# Designing a nanobody against a Knr4/Smi1-like protein

The target is a Knr4/Smi1-like domain-containing protein from Granulicella aggregans, possibly just one domain of it.

Target sequence: MSLLIASSRVSLPTQYLDLLRYSNGGEGPLALEPLWFALYSTSECIELFHSDSAVATSFPGFVFFGTNGGLEMIGFAITTDAPWRIVMLDPIAGTSSCVEIAPDISAFIRQIGVEG

Starting nanobody: QVKLEESGGGSVQTGGSLRLTCAASGRTRIIHATGWFRQAPGKEREFVSGINTNGGNTGYADSVKGRFTISRDNAKNTVDLQMNSLKPEDTAIYYCAAALFFLGEFKEEYFNYWGQGTQVTVSS

Here is the predicted structure of the unmutated complex.
């Protein structure tokens, strides 16, 4: 956890850090599109959140913390002030493919809860 | 938590064929691309071929184009490399690698998980 926080180019939301402490790399269904999510583990995030990473360089307006099990990545849209929207995008199609899947991390976490 | 296991390596004569298989297990839903790399003695590891998760994008090093074919079997979670018309310069340890993202290219630094490698030896 400390290495992840030190490696991140942004201040990560507390609710996201709590999610990682609870389920480090968990996956499962979502109630809405994309219908599935898979979180990167803490160690995978350390590689991806680093400012020098290929993902950070190619998509500086985003911090991706997971995927939908297909071709899209899921993450924070950090082009505005916190709290950040949770978005999904296809890295090959680029930022024009970006769609919002939750207004913030707390709303995203509720989509992966059991209340379906 | 992703494990990659290569198989199908071995020895063949020049002009022969081999089929390598990379079997992925564990948290395979996070994989966006799979690649084959090789390292000959005394040389740097180099890209051979790659394929993204849905099979819509493939890539080949110039030295293997027309001879090697990469394919994916979604039911088995495997990626195969069919190697035809093998040459002595194809002799190397072949590594399977998996990436958490695919940006349209198969650069070695994008790959997060690596197999242990399988030896391919092509004799004159």
């Amino acid at each position: 956890m400390s290495l992840l926080i030190a490696s991140s180019r942004v201040s990560l939301p507390t609710q996201y850090l709590d999610l990682l402490r609870y389920s480090n790399g968990g996956e499962g269904p979502l109630a809405l599109e994309p219908l599935w999510f898979a979180l990167y583990s803490t160690s995978e995030c350390i590689e991806l959140f680093h400012s020098d990473s290929a993902v950070a360089t190619s998509f500086p307006g985003f911090v991706f913390f997971g995927t939908n099990g297909g071709l899209e990545m899921i993450g924070f849209a950090i082009t505005t002030d916190a709290p950040w929207r949770i978005v999904m995008l296809d890295p090959i199609a680029g930022t024009s493919s970006c769609v919002e899947i939750a207004p913030d991390i707390s709303a995203f976490i509720r989509q992966i809860g059991v209340e379906g | 938590q992703v494990k990659l296991e290569e198989s199908g390596g071995g020895s063949v004569q020049t002009g022969g064929s081999l089929r390598l298989t990379c079997a992925a297990s564990g948290r395979t839903r996070i994989i966006h691309a799979t690649g084959w790399f090789r390292q000959a003695p005394g040389k740097e590891r180099e890209f051979v071929s790659g394929i993204n998760t849905n099979g819509g994008n493939t890539g080949y090093a110039d030295s293997v184009k027309g001879r090697f074919t990469i394919s994916r079997d979604n039911a088995k979670n495997t990626v195969d490399l069919q190697m035809n018309s093998l040459k002595p310069e194809d002799t190397a340890i072949y590594y399977c690698a998996a990436a958490l993202f695919f940006l349209g290219e198969f650069k070695e630094e994008y790959f997060n998980y690596w197999g242990q490698g399988t030896q391919v030896t092509v004799s004159s």

Numbering is sequential along each chain. The target site combines acidic residues (Glu27, Glu44, Glu47), glycine-rich loops and a hydrophobic surface that includes Leu48, Ala54, Phe59, Leu71, Met73 and Ile92. Nothing here is measured: all structures and effects on binding are model predictions.

## 1. Positions 30, 32 and 53

Problem: What does Ile30→Thr + His32→Leu + Thr53→Ser do to the starting nanobody?

Solution: The variant is computed to be favorable. In CDR1, Leu32 gives up histidine's hydrogen bonds to target Thr67 and Gly70 and lies against Leu71 and Met73, plausibly a better hydrophobic match. Thr30 keeps target Tyr40 and trades Thr67 for Ala38, while Ser53 in CDR2 stays peripheral. Binder Arg29 gains a backbone hydrogen bond to target Thr67, although binder Arg27 loses its salt bridge to target Glu44. No substitution can be credited alone, and all three carry forward.

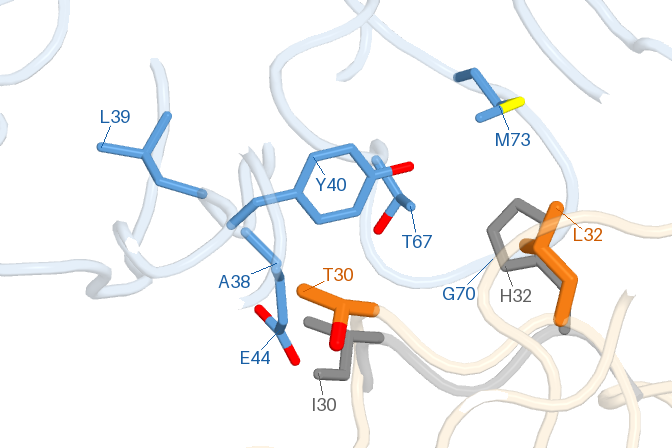
His32→Leu and Ile30→Thr near target Tyr40, Thr67 and Met73, with old side chains gray, new ones orange and target residues blue. In every panel, a dashed line is a polar contact in that particular model; the discussion ignores those that don't recur across predictions.

## 2. Positions 53 and 101

Problem: How does Ser53→Gly + Phe101→Tyr compare with the best design so far?

Solution: It is computed to be strongly unfavorable. In CDR3, Phe101 rests on target Ala54, Val55, Ser58, Phe59 and Met73. Tyrosine reaches Leu48 but loses Val55, Ser58 and Phe59, perhaps because its hydroxyl suits this largely nonpolar patch poorly. Glycine may also loosen CDR2.

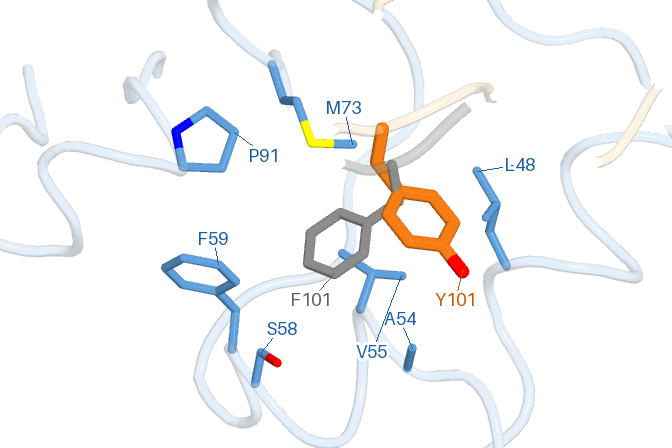
Phe101→Tyr among target Leu48, Val55, Phe59 and Met73.

## 3. Positions 27, 101 and 110

Problem: What follows from Arg27→Gln + Phe101→Leu + Tyr110→Trp?

Solution: This combination is computed to be highly unfavorable. Leu101 remains hydrophobic but no longer reaches target Ser58 or Phe59, suggesting that shape matters too. Gln27 in CDR1 finds other hydrogen bonds to the target backbone, and Trp110 in CDR3 keeps tyrosine's contact with target Ala54.

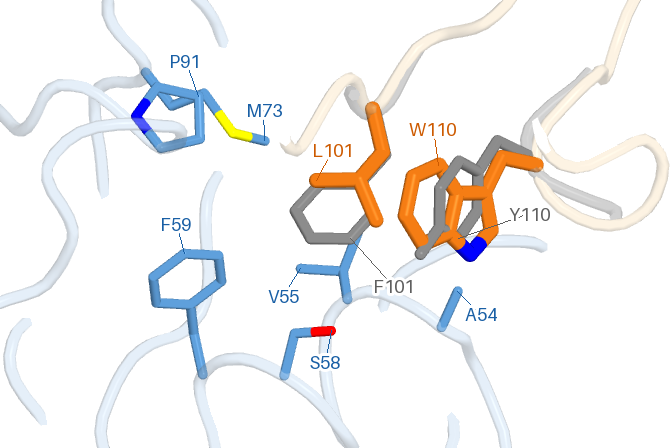
Phe101→Leu and Tyr110→Trp beside target Ala54, Ser58 and Phe59.

## 4. Positions 27, 102 and 104

Problem: How does Arg27→Val + Phe102→His + Gly104→Lys fare?

Solution: The variant is computed to be strongly unfavorable, and it cannot be placed reliably on the target. Valine's side chain cannot replace arginine's hydrogen bond to the target Asn24 backbone. Histidine and lysine would bring polarity to the part of CDR3 where Phe102 meets target Ile92.

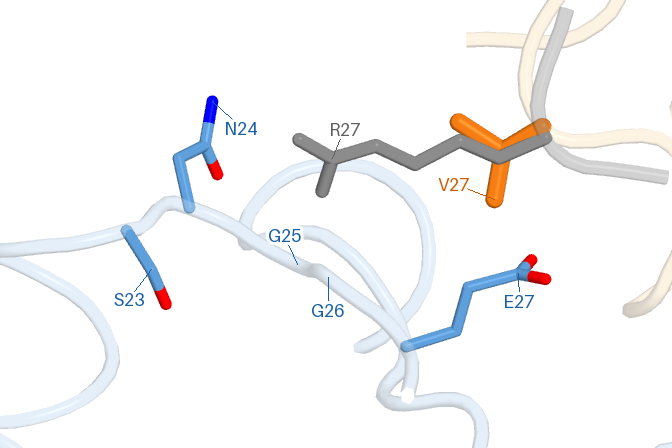
Arg27→Val laid onto the earlier design's pose, near target Asn24, Gly25 and Gly26.

## 5. Positions 30, 32 and 109

Problem: What is the effect of Thr30→Arg + Leu32→Trp + Glu109→Val?

Solution: The effect is computed to be very unfavorable, with no dependable binding arrangement. Thr30 fits against target Ala38 and Tyr40, and Leu32 against target Leu71 and Met73, so much larger side chains may crowd CDR1. Glu109 in CDR3 only grazes target Ala54.

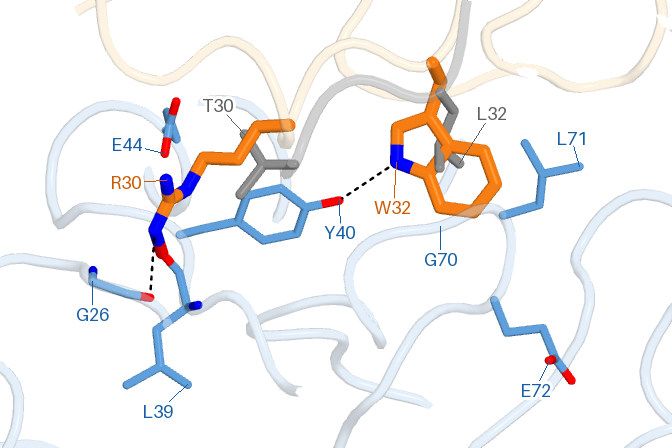
Thr30→Arg and Leu32→Trp with target Tyr40, Glu44 and Leu71.

## 6. Positions 27, 30 and 103

Problem: Where does Arg27→Asn + Thr30→Ile + Leu103→Phe lead?

Solution: Together they are computed to be unfavorable. Asn27 hydrogen-bonds to the target backbone at Leu39 instead of Asn24 and loses arginine's packing against Gly25 and Gly26. Phe103 in CDR3 keeps target Pro91 but loses Phe59. The restored Ile30 adds contact with target Glu44, apparently without compensating.

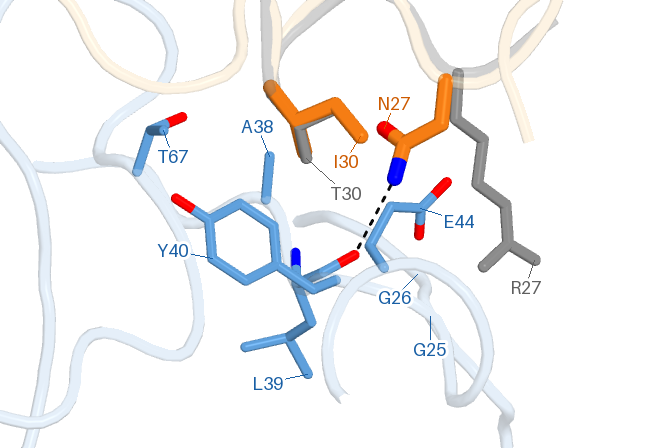
Thr30→Ile and Arg27→Asn near target Gly25, Leu39, Tyr40 and Glu44.

## 7. Positions 53 and 102

Problem: What happens with Ser53→Leu + Phe102→Trp?

Solution: The pair is computed to be strongly unfavorable. Both residues gain packing, Leu53 against target Gly70 and Leu71, and Trp102 against target Leu71 as well as Ile92. Yet binder Arg29 loses its contact with target Trp36 and its backbone hydrogen bond to Thr67. The added bulk may push CDR1 out of position.

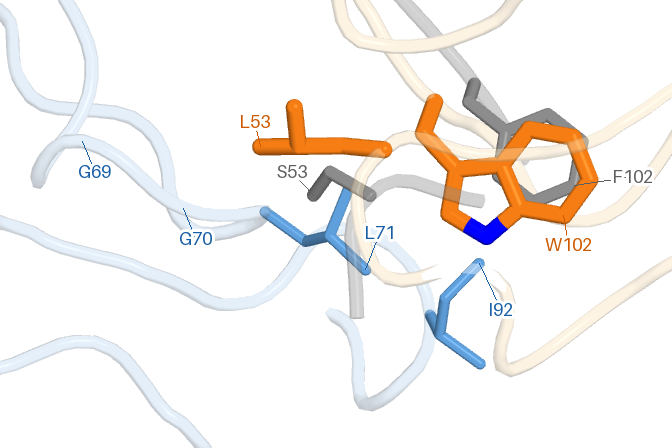
Phe102→Trp and Ser53→Leu around target Gly70, Leu71 and Ile92.

## 8. Positions 32, 100 and 110

Problem: How does the design respond to Leu32→Trp + Leu100→Ile + Tyr110→Phe?

Solution: The change is computed to be highly unfavorable and leaves the complex uncertain. Tryptophan may be too large beside target Leu71 and Met73. Leu100 in CDR3 lies on target Glu44 and Leu48, where isoleucine's earlier branching could fit badly. Phe110 lacks only tyrosine's hydroxyl.

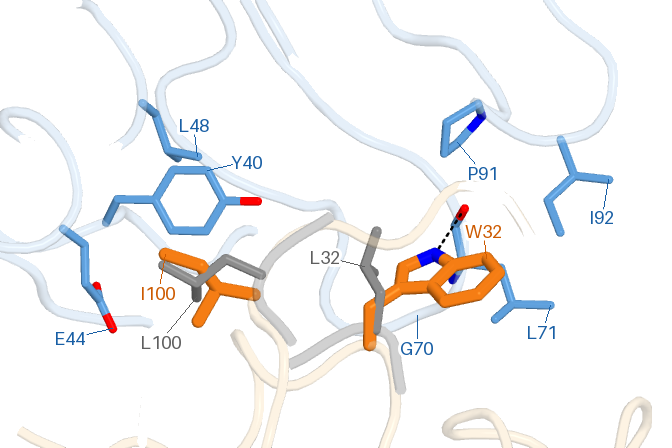
Leu32→Trp and Leu100→Ile near target Glu44, Leu48 and Leu71.

## 9. Positions 101, 103 and 109

Problem: What comes of Phe101→Glu + Leu103→Asn + Glu109→Leu?

Solution: These CDR3 substitutions are computed to be very unfavorable, and no trustworthy pose emerges. Phe101 and Leu103 cover the target's hydrophobic surface around Phe59. Burying a carboxylate and an amide there would probably be costly, while Leu109 sits at the margin.

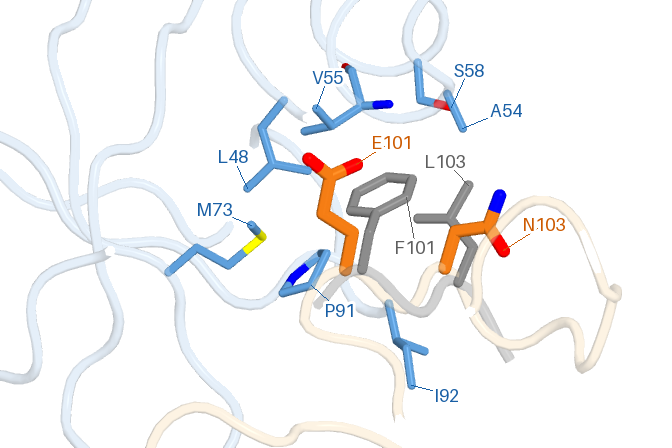
Phe101→Glu and Leu103→Asn overlaid on the earlier design's pose, with target Val55, Met73 and Pro91.

## 10. Positions 29, 32 and 110

Problem: What does Arg29→Ser + Leu32→Gln + Tyr110→Asp change?

Solution: The result is computed to be unfavorable. Arg29 in CDR1 forms a salt bridge with target Glu27 and lies along Trp36 and Gly69, whereas serine offers only a hydrogen bond to Glu27. Gln32 and Asp110 scarcely reach the nonpolar target residues their predecessors cover. Binder Arg27 regains its salt bridge to target Glu44, which may soften the loss.

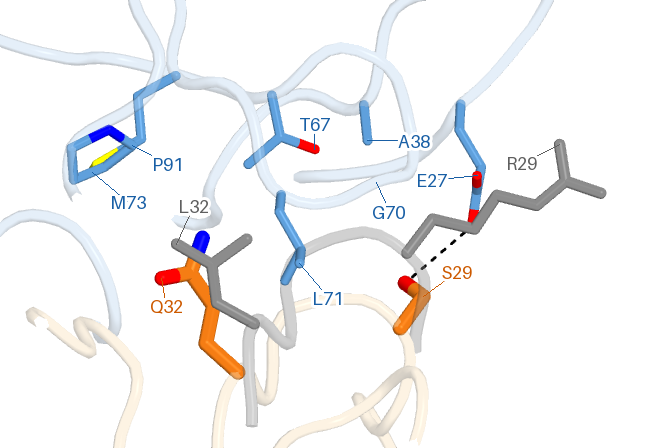
Arg29→Ser and Leu32→Gln with target Glu27, Leu71 and Met73.

## 11. Positions 27 and 102

Problem: How does Arg27→Glu + Phe102→Leu turn out?

Solution: It is computed to be strongly unfavorable. Leu102 only brushes target Pro91 and Ile92, losing the ring's packing on Ile92. The binder's new glutamate hydrogen-bonds to the target backbone at Gly26 instead of Asn24, but its charge may be unwelcome at this acidic site.

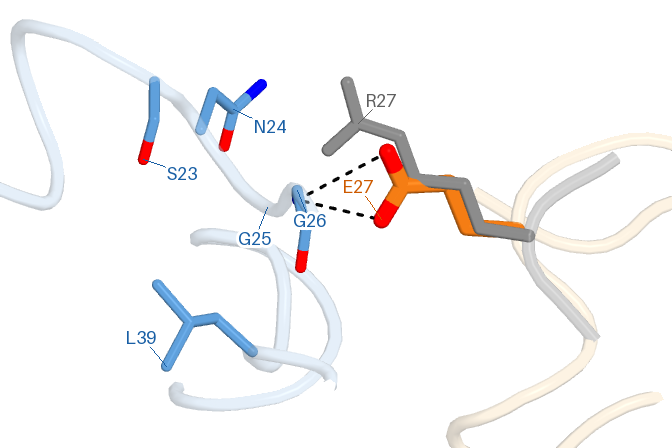
Arg27→Glu beside target Asn24, Gly25 and Gly26.

## 12. Positions 29 and 100

Problem: What is predicted for Arg29→Ser + Leu100→Pro?

Solution: This pair is computed to be highly unfavorable, and its placement is unresolved. Serine cannot make the salt bridge to target Glu27. Since variant 10 retains a pose with Ser29, proline may add damage by bending CDR3 and removing leucine's contact with target Leu48.

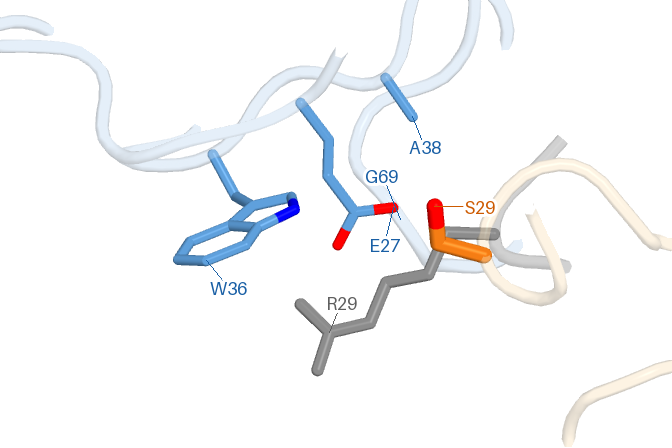
Arg29→Ser laid onto the earlier design's pose, near target Glu27 and Trp36.

## 13. Positions 30 and 100

Problem: How does Thr30→Phe + Leu100→Ile perform?

Solution: The variant is computed to be very unfavorable, without a reliable structure to explain why. A phenyl ring may not fit threonine's place against target Ala38 and Tyr40. Binder Ile100 also appears in variant 8, but is never tested alone.

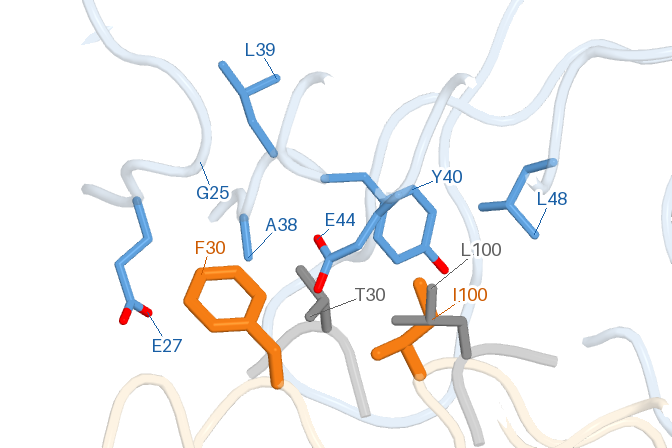
Thr30→Phe and Leu100→Ile near target Ala38, Tyr40 and Leu48.

## 14. Positions 27, 110 and 112

Problem: What results from Arg27→Lys + Tyr110→Arg + Asn112→Pro?

Solution: The set is computed to be strongly unfavorable, with no clear binding mode. Asn112 in CDR3 hydrogen-bonds to target Glu47, which proline cannot do. Proline may also distort the loop, and Arg110 removes the aromatic ring lying against target Ala54. Lys27 preserves the positive charge.

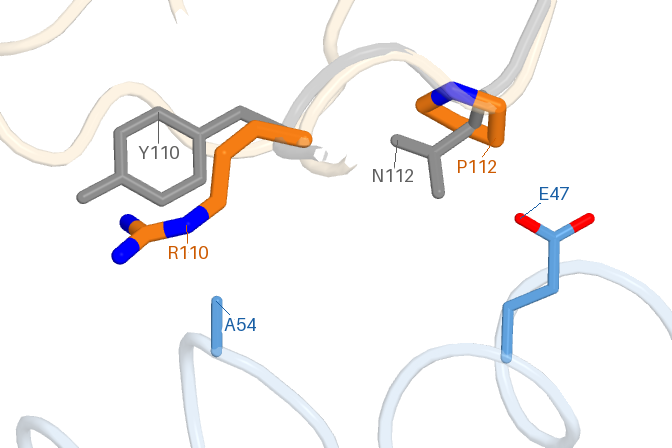
Tyr110→Arg and Asn112→Pro overlaid on the earlier design's pose, beside target Glu47 and Ala54.

## 15. Positions 102 and 104

Problem: What does Phe102→Leu + Gly104→Lys do?

Solution: The pairing is computed to be highly unfavorable, and its contacts cannot be assigned with confidence. Both positions lie near target Ile92. Leucine packs poorly there in variant 11, and lysine may add unwanted charge or restrict a turn that glycine allows.

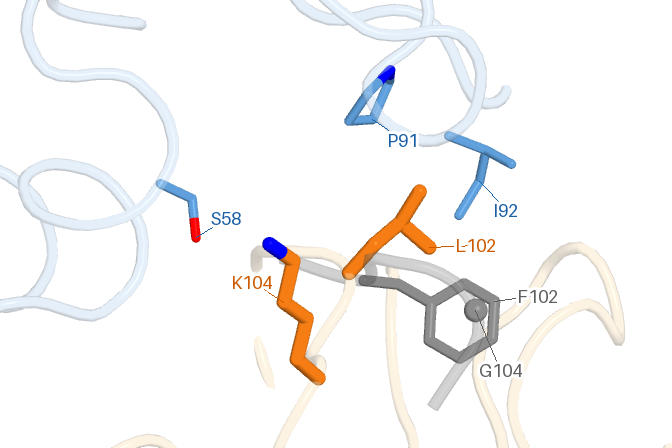
Phe102→Leu and Gly104→Lys near target Ser58, Pro91 and Ile92.

## 16. Positions 30 and 54

Problem: How does Thr30→Leu + Asn54→Gln compare?

Solution: It is computed to be very unfavorable, leaving the nanobody's position in doubt. Both side chains grow, one facing target Ala38 and Tyr40, the other in CDR2 facing target Leu71. Crowding is plausible but unconfirmed.

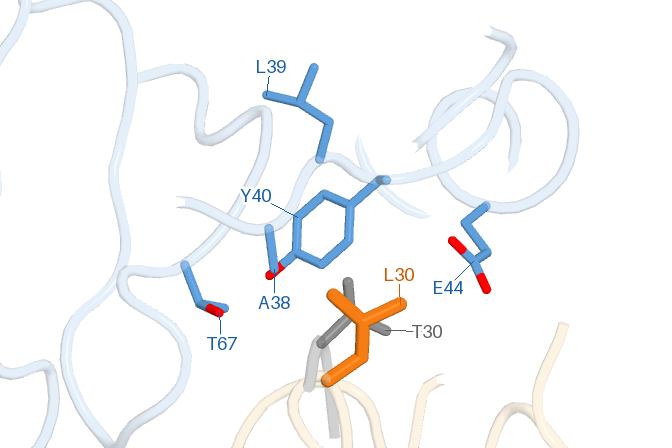
Thr30→Leu beside target Ala38, Tyr40 and Glu44.

## 17. Positions 103 and 112

Problem: What happens with Leu103→Pro + Asn112→His?

Solution: The pair is computed to be favorable. His112 keeps the hydrogen bond to target Glu47 and adds packing against Glu44 and Glu47. Pro103 loses target Phe59 and only skims Pro91 and Ile92, so any benefit may come from shaping CDR3. Binder Phe101 now reaches target Pro91, binder Glu109 settles against target Ala54, and binder Thr30 hydrogen-bonds to target Glu44. Both substitutions carry forward, their separate effects unknown.

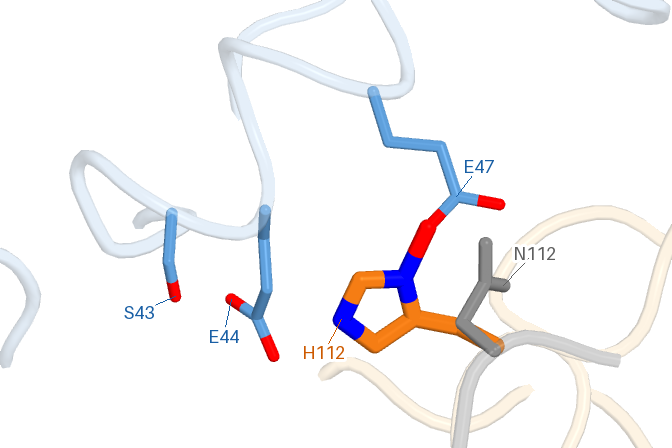
Asn112→His beside target Ser43, Glu44 and Glu47.

## What this target wants from a binder

The best design overall carries Ile30→Thr + His32→Leu + Thr53→Ser + Leu103→Pro + Asn112→His. It is computed to be far more favorable than the start, with a confidently predicted interface.

Final sequence: QVKLEESGGGSVQTGGSLRLTCAASGRTRTILATGWFRQAPGKEREFVSGINSNGGNTGYADSVKGRFTISRDNAKNTVDLQMNSLKPEDTAIYYCAAALFFPGEFKEEYFHYWGQGTQVTVSS

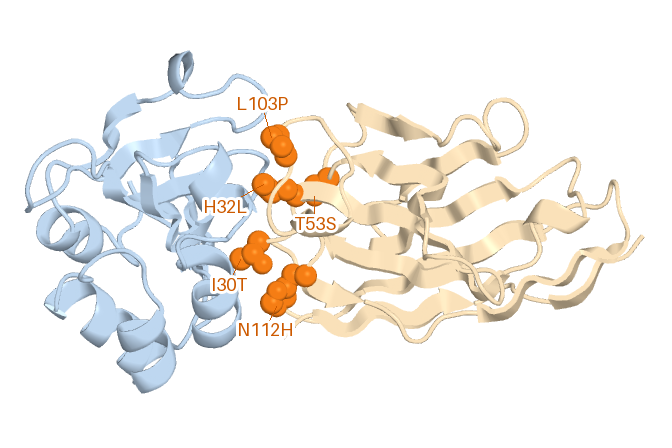
The whole final complex, with the target pale blue, the binder pale orange and side chains that differ from the start as orange spheres.

The predictions favor a hydrophobic center of binder residues: Phe101 on the target patch around Val55, Phe59 and Met73, Phe102 on target Ile92, Leu100 on target Leu48, and Leu32 on target Leu71 and Met73.

Around it, they favor partners for the target's acids: binder Arg29 for target Glu27, a small Thr30 and Tyr113 for target Glu44, and His112 for target Glu47, the last in combination with Pro103.

They disfavor variants with bulky residues at binder positions 30, 32 or 53, replacements for either phenylalanine or Leu100, serine at 29, lysine at 104, or proline at 112. Because every variant combines substitutions, these preferences for single positions remain inferences.